User: The target is a hemoglobin-like flavoprotein from Sphingomonadaceae: MMTDSATIDDSPAMMAVMERAGEAGVDIVPIIFDRFFAEFPETRALFPHVEAAAGRMVNETLEALFGLAEGAWWVNTTIVNFVDLHRNYGAIPMAQWTAWIDMTVDALLEAASESADGGAAWRRQAERLKAMIDA

The starting minibinder is: RRRRVRVRVGNVAADIVEARRLAGNPVRREGDLAVFFVRRDGKALILVKPGGTTMSFEILDPDDLDEPSEEQVDDAVELFREALAQ

Here is the predicted structure of the unmutated complex.
């Protein structure tokens, strides 16, 4: 019987972070894009309609990370299709994928004032997502 | 009366949480699209397409206190599909 209180299922801790971030009421979407465009100003031309696309990309990133934690069947297919679609716009450097994912997680954890197990859970899934994209 | 809702901004995390809590109780399902009614910060509709898109829409007519009208849901679905076409 596993009574150690330790869990390897990241999804409860990740959900708790999401709940705290939601309660804080912070809009992380402009935060992420401001940071991303500051680091990669050349990418701004790829988003002529930032307002229309911005929330969707953040949402898709969060949902993918959650799907990885939950072992959802659709996540592998979704990530492959997402990467293949973006290759049609030219090869996206891994540095940009990495920065986007990390900036998304950073902004979420900051909004939640997270400093412990929830942060570790989100970063584990972020590393999994980066590894899948690199493959 | 096409516009009984508008895109609600500013809280992607809360929208995802509420959609996941309500996953078994949509007020409408059209193919893979699910629509949920929520009462956080006023009344809203949260629309989810599996594979990564959640958007929320603020309901502009407070007369529908405990459930959305068909027209409110129709407007939200139209706006959601327009956003996905971009």
């Amino acid at each position: 019987m596993m009574t150690d209180s330790a869990t390897i299922d990241d999804s409860p801790a990740m959900m708790a972070v999401m709940e705290r971030a939601g309660e804080a009421g912070v809009d992380i979407v402009p935060i992420i894009f401001d940071r991303f465009f500051a680091e990669f100003p050349e990418t701004r031309a790829l988003f002529p309609h930032v307002e229309a696309a911005a929330g969707r990309m953040v949402n898709e990133t969060l949902e993918a990370l959650f799907g990885l934690a939950e072992g959802a069947w659709w996540v592998n297919t979704t990530i492959v299709n997402f990467v293949d679609l973006h290759r049609n716009y030219g090869a996206i450097p891994m540095a940009q994928w990495t920065a986007w994912i990390d900036m998304t997680v950073d902004a979420l954890l900051e909004a939640a004032s997270e400093s412990a197990d929830g942060g570790a859970a989100w970063r584990r899934q972020a590393e999994r997502l980066k590894a899948m994209i690199d493959a | 009366r096409r516009r009984r809702v508008r895109v609600r901004v500013g809280n992607v995390a809360a929208d995802i949480v509420e959609a996941r809590r309500l996953a078994g109780n949509p007020v409408r399902r059209e193919g893979d699209l699910a629509v949920f009614f929520v009462r956080r910060d006023g009344k809203a509709l949260i629309l989810v397409k599996p594979g990564g898109t959640t958007m929320s829409f603020e309901i502009l007519d407070p007369d529908d206190l405990d459930e959305p009208s068909e027209e409110q849901v129709d407007d939200a679905v139209e706006l959601f599909r327009e956003a996905l076409a971009q």

How does it sit on the target?

Advisor: The binder's first helix lays Val12, Ala13, Ala14, Ile16 and Val17 against a helical surface that includes target Met18, Gly22, Asn59 and Leu62. Binder Arg20 forms salt bridges with target Glu63 and Glu70, while binder Asn11 and Thr54 supply hydrogen bonds. All structures and binding effects here are computed, not measured.

User: Call the best binder so far the working design, and apply each swap to it. Does p.Asn11Phe with p.Ala13Pro compromise recognition of the target?

Advisor: Yes, predicted recognition is compromised. Binder Asn11 hydrogen-bonds to the backbone of target Gly22, and binder Ala13 rests against target Met18 and Ala21. The mutant has no reliable placement. Phenylalanine cannot make that bond and proline restricts the backbone, so either could contribute.

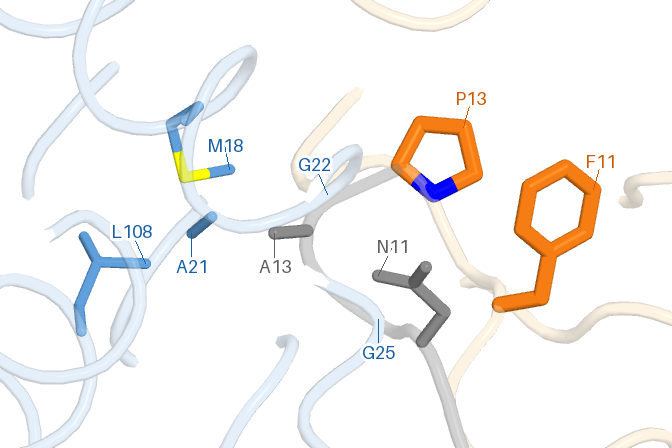
Swaps p.Asn11Phe and p.Ala13Pro are overlaid on the earlier pose near target Met18, Ala21 and Gly22, with old side chains gray, new ones orange and target residues blue. These views use one predicted model apiece and draw its polar contacts as dashes; only those that persist from model to model count as bonds in the text.

User: Does p.Asn11Asp do anything to binding at all?

Advisor: Yes, it weakens predicted binding and leaves the pose uncertain. Aspartate keeps asparagine's size but cannot donate a hydrogen bond, which probably costs the link to target Gly22.

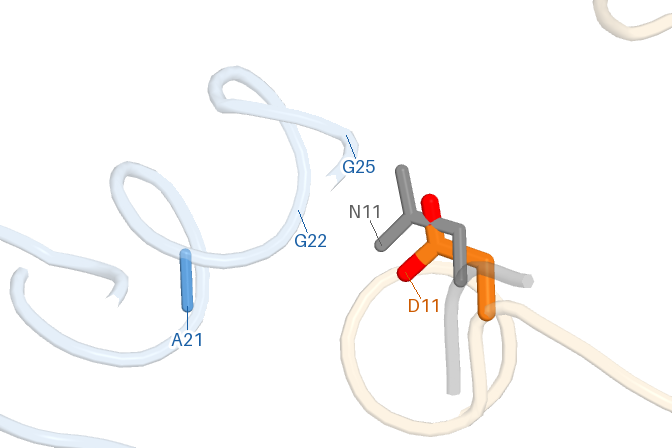
Swap p.Asn11Asp is shown beside target Ala21, Gly22 and Gly25.

User: Is p.Gly10Tyr with p.Arg20Phe a gain-of-affinity combination?

Advisor: No, predicted affinity falls sharply, and no dependable pose emerges. Binder Gly10 originally grazes target Gly25, Val26 and Asp27. Tyrosine might crowd that loop, while phenylalanine cannot keep the salt bridges to target Glu63 and Glu70. Their effects cannot be separated.

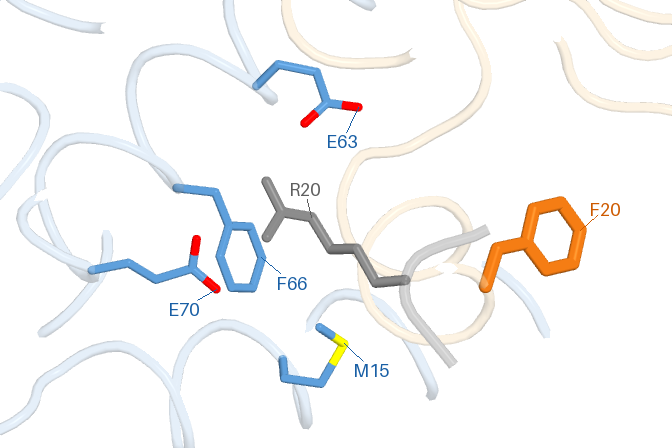
Swap p.Arg20Phe is overlaid on the earlier pose near target Met15, Glu63, Phe66 and Glu70.

User: Does the mutant with p.Ile59Val and p.Leu84Ala bind less well than the working design?

Advisor: Yes, less well in the prediction, and its placement is unclear. Binder Ile59 has no consistent target contact, and binder Leu84 only brushes target Arg56, so the contacts don't explain the loss.

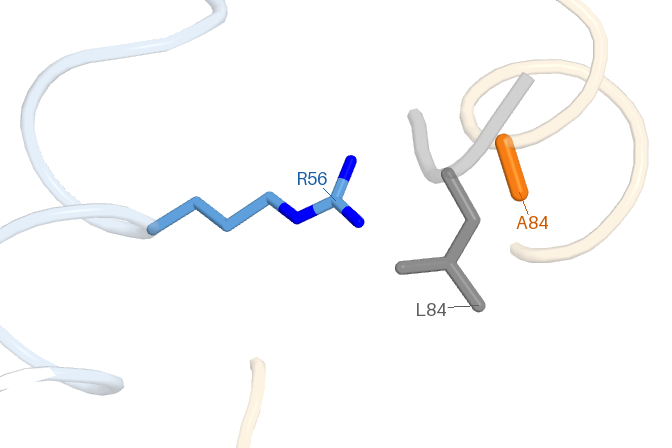
Swap p.Leu84Ala is overlaid on the earlier pose beside target Arg56.

User: Is binding enhanced by p.Ala14Leu with p.Leu84Thr?

Advisor: No, predicted binding is essentially unaltered, so neither is kept. Leucine lies against target Gly22 as alanine does, and binder position 84 still just grazes target Arg56. Binder Arg21 gains a salt bridge to target Glu19, while binder Ala13 loses contact with target Ala21.

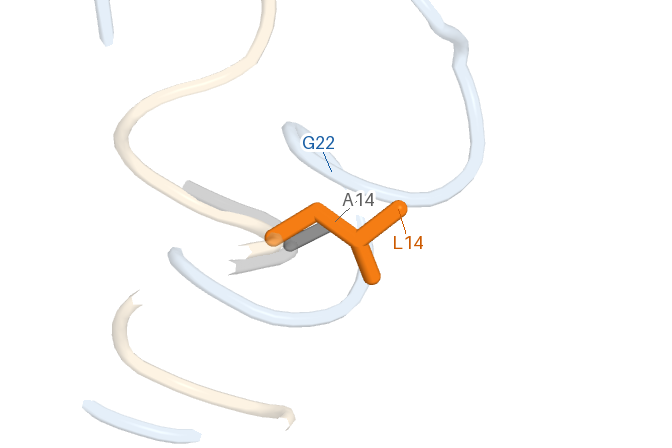
Swap p.Ala14Leu is shown beside target Gly22.

User: Can the p.Ala14Ile mutant out-bind the working design?

Advisor: No, it is predicted to fall far short, with no trustworthy pose. Since leucine fits against target Gly22 in the previous mutant, size alone seems an unlikely cause. Isoleucine branches next to the backbone, which may suit this close helical contact poorly.

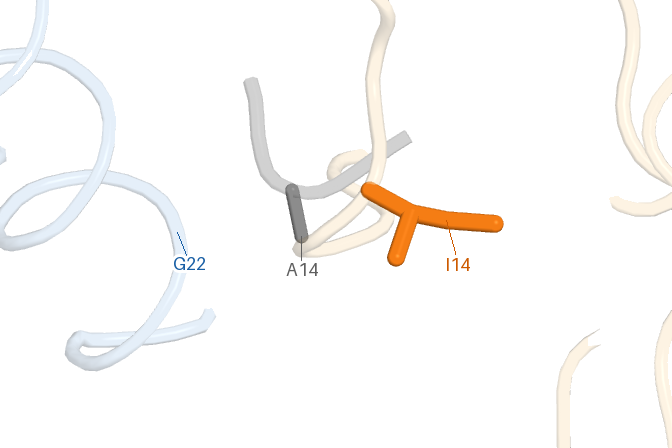
Swap p.Ala14Ile is overlaid on the earlier pose beside target Gly22.

User: Does p.Asn11Phe alone compromise recognition?

Advisor: Yes, predicted recognition suffers badly, and the binder cannot be placed with confidence. As with aspartate, losing the hydrogen bond to target Gly22 is a plausible cause.

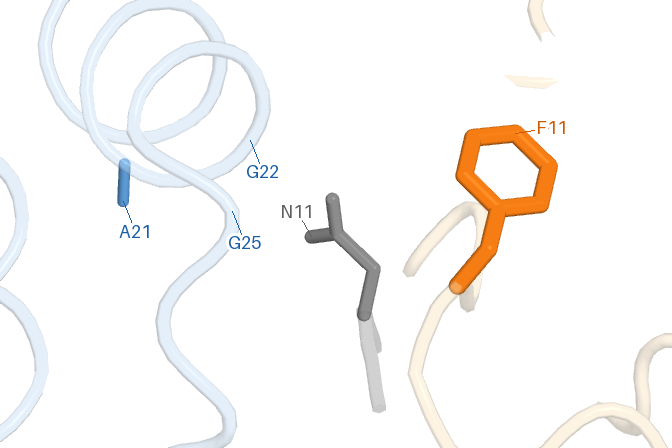
Swap p.Asn11Phe is overlaid on the earlier pose near target Ala21, Gly22 and Gly25.

User: Does p.Ala13Tyr do anything to binding?

Advisor: Yes, it greatly weakens modelled binding and leaves the pose unresolved. Alanine's methyl group tucks against target Met18 and Ala21, where an aromatic ring probably lacks room.

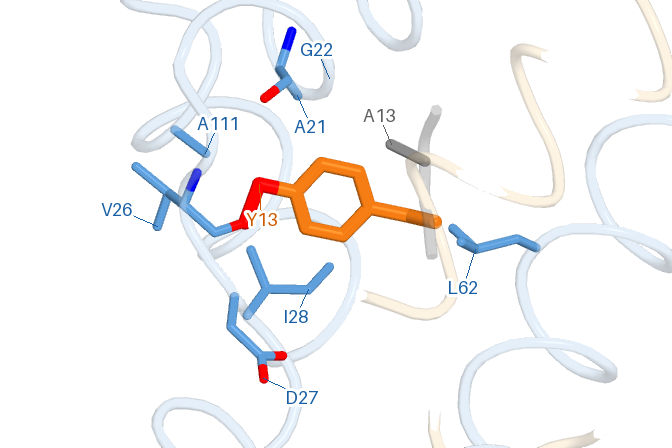
Swap p.Ala13Tyr is shown among target Ala21, Gly22, Val26 and Leu62.

User: Is p.Val9Phe with p.Gly10Asp a gain-of-affinity combination?

Advisor: Yes, predicted affinity improves greatly, and this becomes the working design. Valine makes no lasting contact from this binder loop, whereas phenylalanine reaches target Gly55 and Arg56. Aspartate only skims target Val26 and Asp27, and binder Val12 picks up target Val58. The ring may exploit the open surface over a glycine, but neither swap can take sole credit.

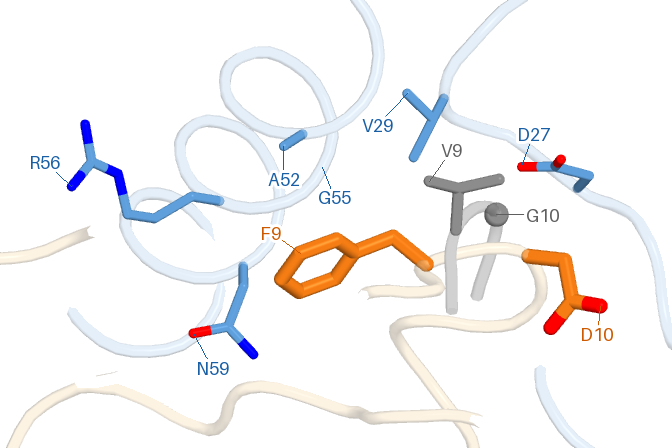
Swaps p.Val9Phe and p.Gly10Asp are shown near target Asp27, Gly55 and Arg56, with the old binder overlaid on the new pose.

User: Does the mutant with p.Phe9Tyr and p.Leu84Asp bind less well than the working design?

Advisor: Yes, it is expected to bind less well. Tyrosine keeps the ring contacts with target Gly55 and Arg56, and aspartate turns a glancing contact with that arginine into a salt bridge. Stripping water from either new polar group might outweigh that gain.

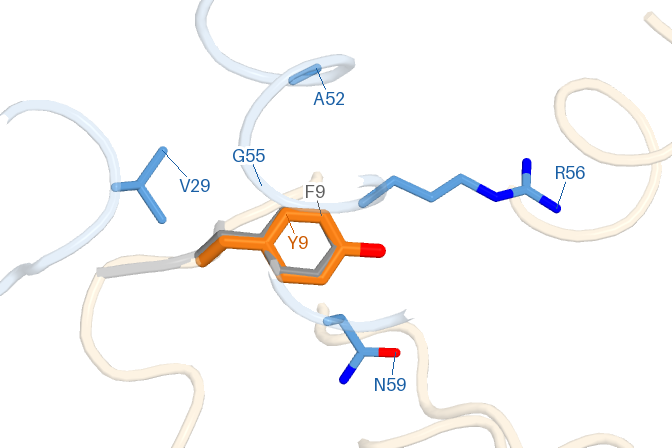
Swap p.Phe9Tyr is shown near target Ala52, Gly55 and Arg56.

User: Is binding enhanced by p.Asp10Ile?

Advisor: No, computed binding is greatly diminished. The faint contact with target Val26 disappears, and binder Ala13 loses its packing against target Met18. Aspartate may support a loop shape that seats the neighboring helix.

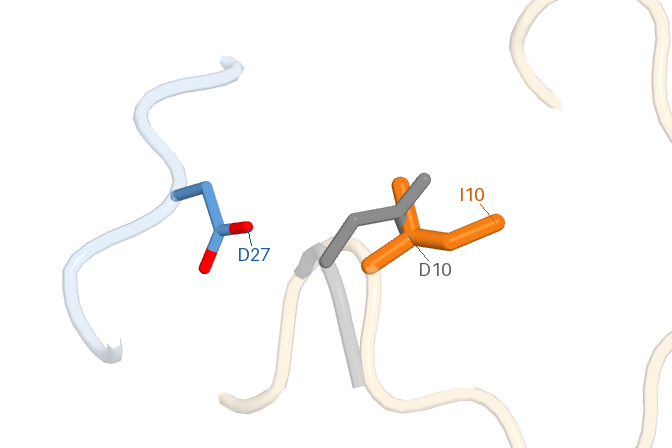
Swap p.Asp10Ile is shown beside target Asp27.

User: Can the mutant with p.Gly51Ala and p.Ala83Ile out-bind the working design?

Advisor: Yes, it is predicted to, and both swaps carry forward. Binder Ala51 nestles against target Trp74, which glycine scarcely reaches, while binder position 83 keeps its backbone hydrogen bond to target Arg56. Binder Met55 now meets that arginine too, and binder Arg20 gains contact with target Met15 but loses its bridge to target Glu63. Added nonpolar packing may explain the gain, which belongs to the pair.

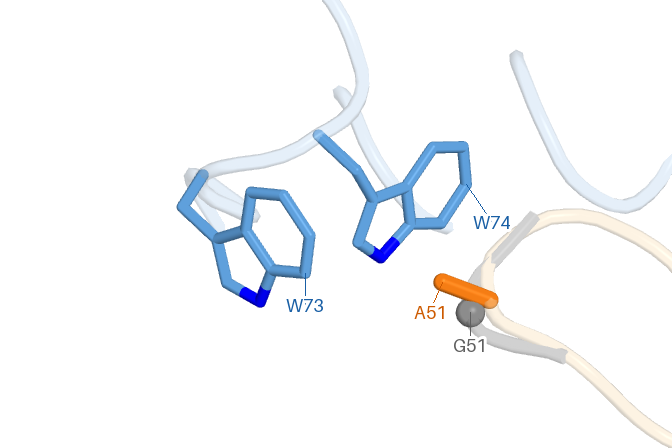
Swap p.Gly51Ala is shown beside target Trp73 and Trp74.

User: Does p.Pro50Ser compromise recognition?

Advisor: No, predicted recognition improves, and serine joins the working design. Neither residue steadily contacts the target from this strand. However, binder Arg20 regains target Glu63, binder Arg21 bridges to target Glu19, and binder Thr53 settles against target Glu60. Removing proline's constraint may let the binder seat better.

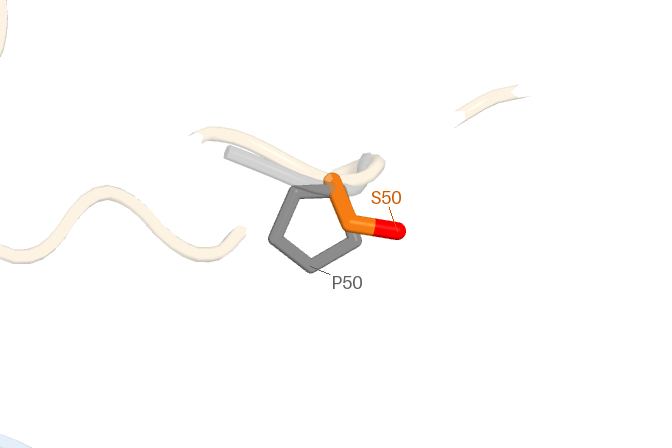
Swap p.Pro50Ser is shown with no target residue close enough to draw.

User: In this background, does p.Asn11Phe do anything to binding?

Advisor: Yes, it weakens predicted binding again. The ring finds target Gly25 and Val26, but that apparently fails to repay the lost hydrogen bond and packing at target Gly22.

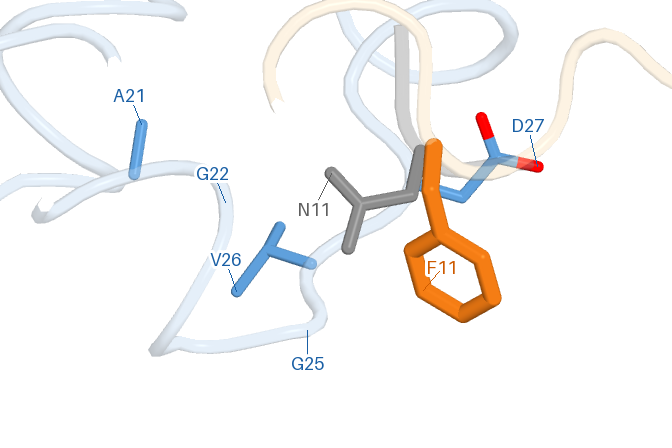
Swap p.Asn11Phe is shown near target Gly22, Gly25 and Val26.

User: Is p.Phe9Trp a gain-of-affinity swap?

Advisor: No, predicted affinity is about the same, so phenylalanine stays. Tryptophan still covers target Gly55 and Arg56, trading target Ala52 for Asn59. Either ring seems sufficient.

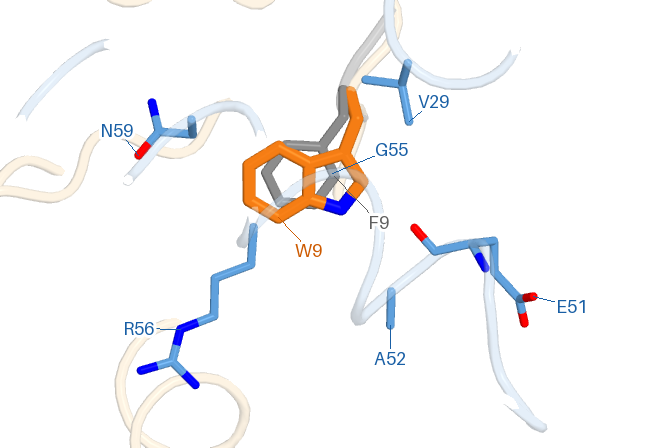
Swap p.Phe9Trp is shown near target Ala52, Gly55, Arg56 and Asn59.

User: Does the mutant with p.Ile16Phe and p.Arg20Tyr bind less well than the working design?

Advisor: No, it is predicted to bind about as well, and is not kept. Phenylalanine retains target Met18 and Glu63, exchanging target Leu62 for Met15 and Phe66. Tyrosine gives up the salt bridges but hydrogen-bonds to target Glu70 and also lies against Met15 and Phe66. Binder Thr54 adds a backbone hydrogen bond to target Glu63, while binder Asn11 and Val12 lose some packing. Gains and losses appear to cancel.

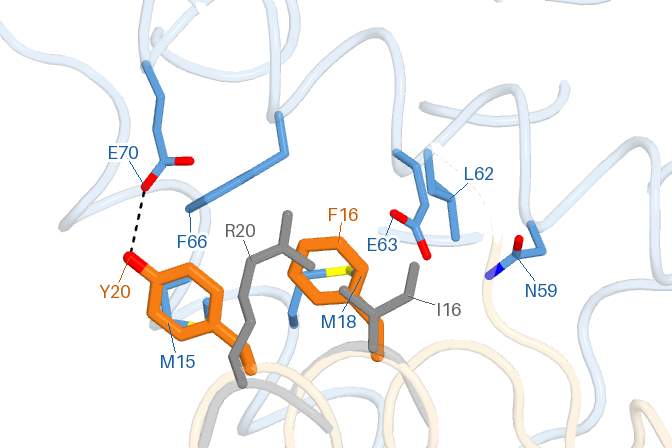
Swaps p.Ile16Phe and p.Arg20Tyr are shown near target Met15, Met18, Glu63, Phe66 and Glu70.

User: Which design is best overall?

Advisor: The one carrying p.Val9Phe, p.Gly10Asp, p.Pro50Ser, p.Gly51Ala and p.Ala83Ile is predicted to bind far better than the start, with a confidently modelled interface. Its sequence is: RRRRVRVRFDNVAADIVEARRLAGNPVRREGDLAVFFVRRDGKALILVKSAGTTMSFEILDPDDLDEPSEEQVDDAVELFREILAQ

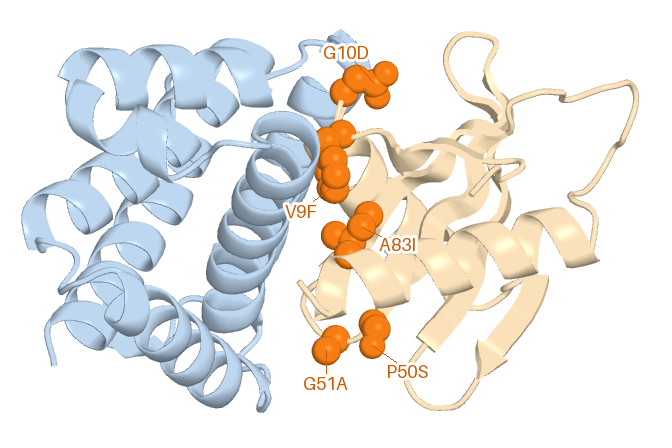
The whole final complex shows the target in pale blue and the binder in pale orange, with side chains that differ from the start as orange spheres.

User: What does this target want from a binder?

Advisor: The predictions favor a nonpolar helix face, binder Val12, Ala13, Ile16 and Val17, over the patch around target Met18 and Leu62. Around it, binder Arg20, Arg21, Lys49, Thr53 and Thr54 engage target glutamates, although an aromatic pair at binder positions 16 and 20 does about as well.

In the binder's preceding loop, they favor phenylalanine or tryptophan at 9, aspartate over isoleucine at 10, and asparagine at 11 to bond with the target backbone. Further along the binder, they prefer serine to proline at 50, and Ala51 together with Ile83. They argue against phenylalanine or aspartate at 11, tyrosine at 13 and isoleucine at 14, where a close fit around target Gly22 seems to matter most.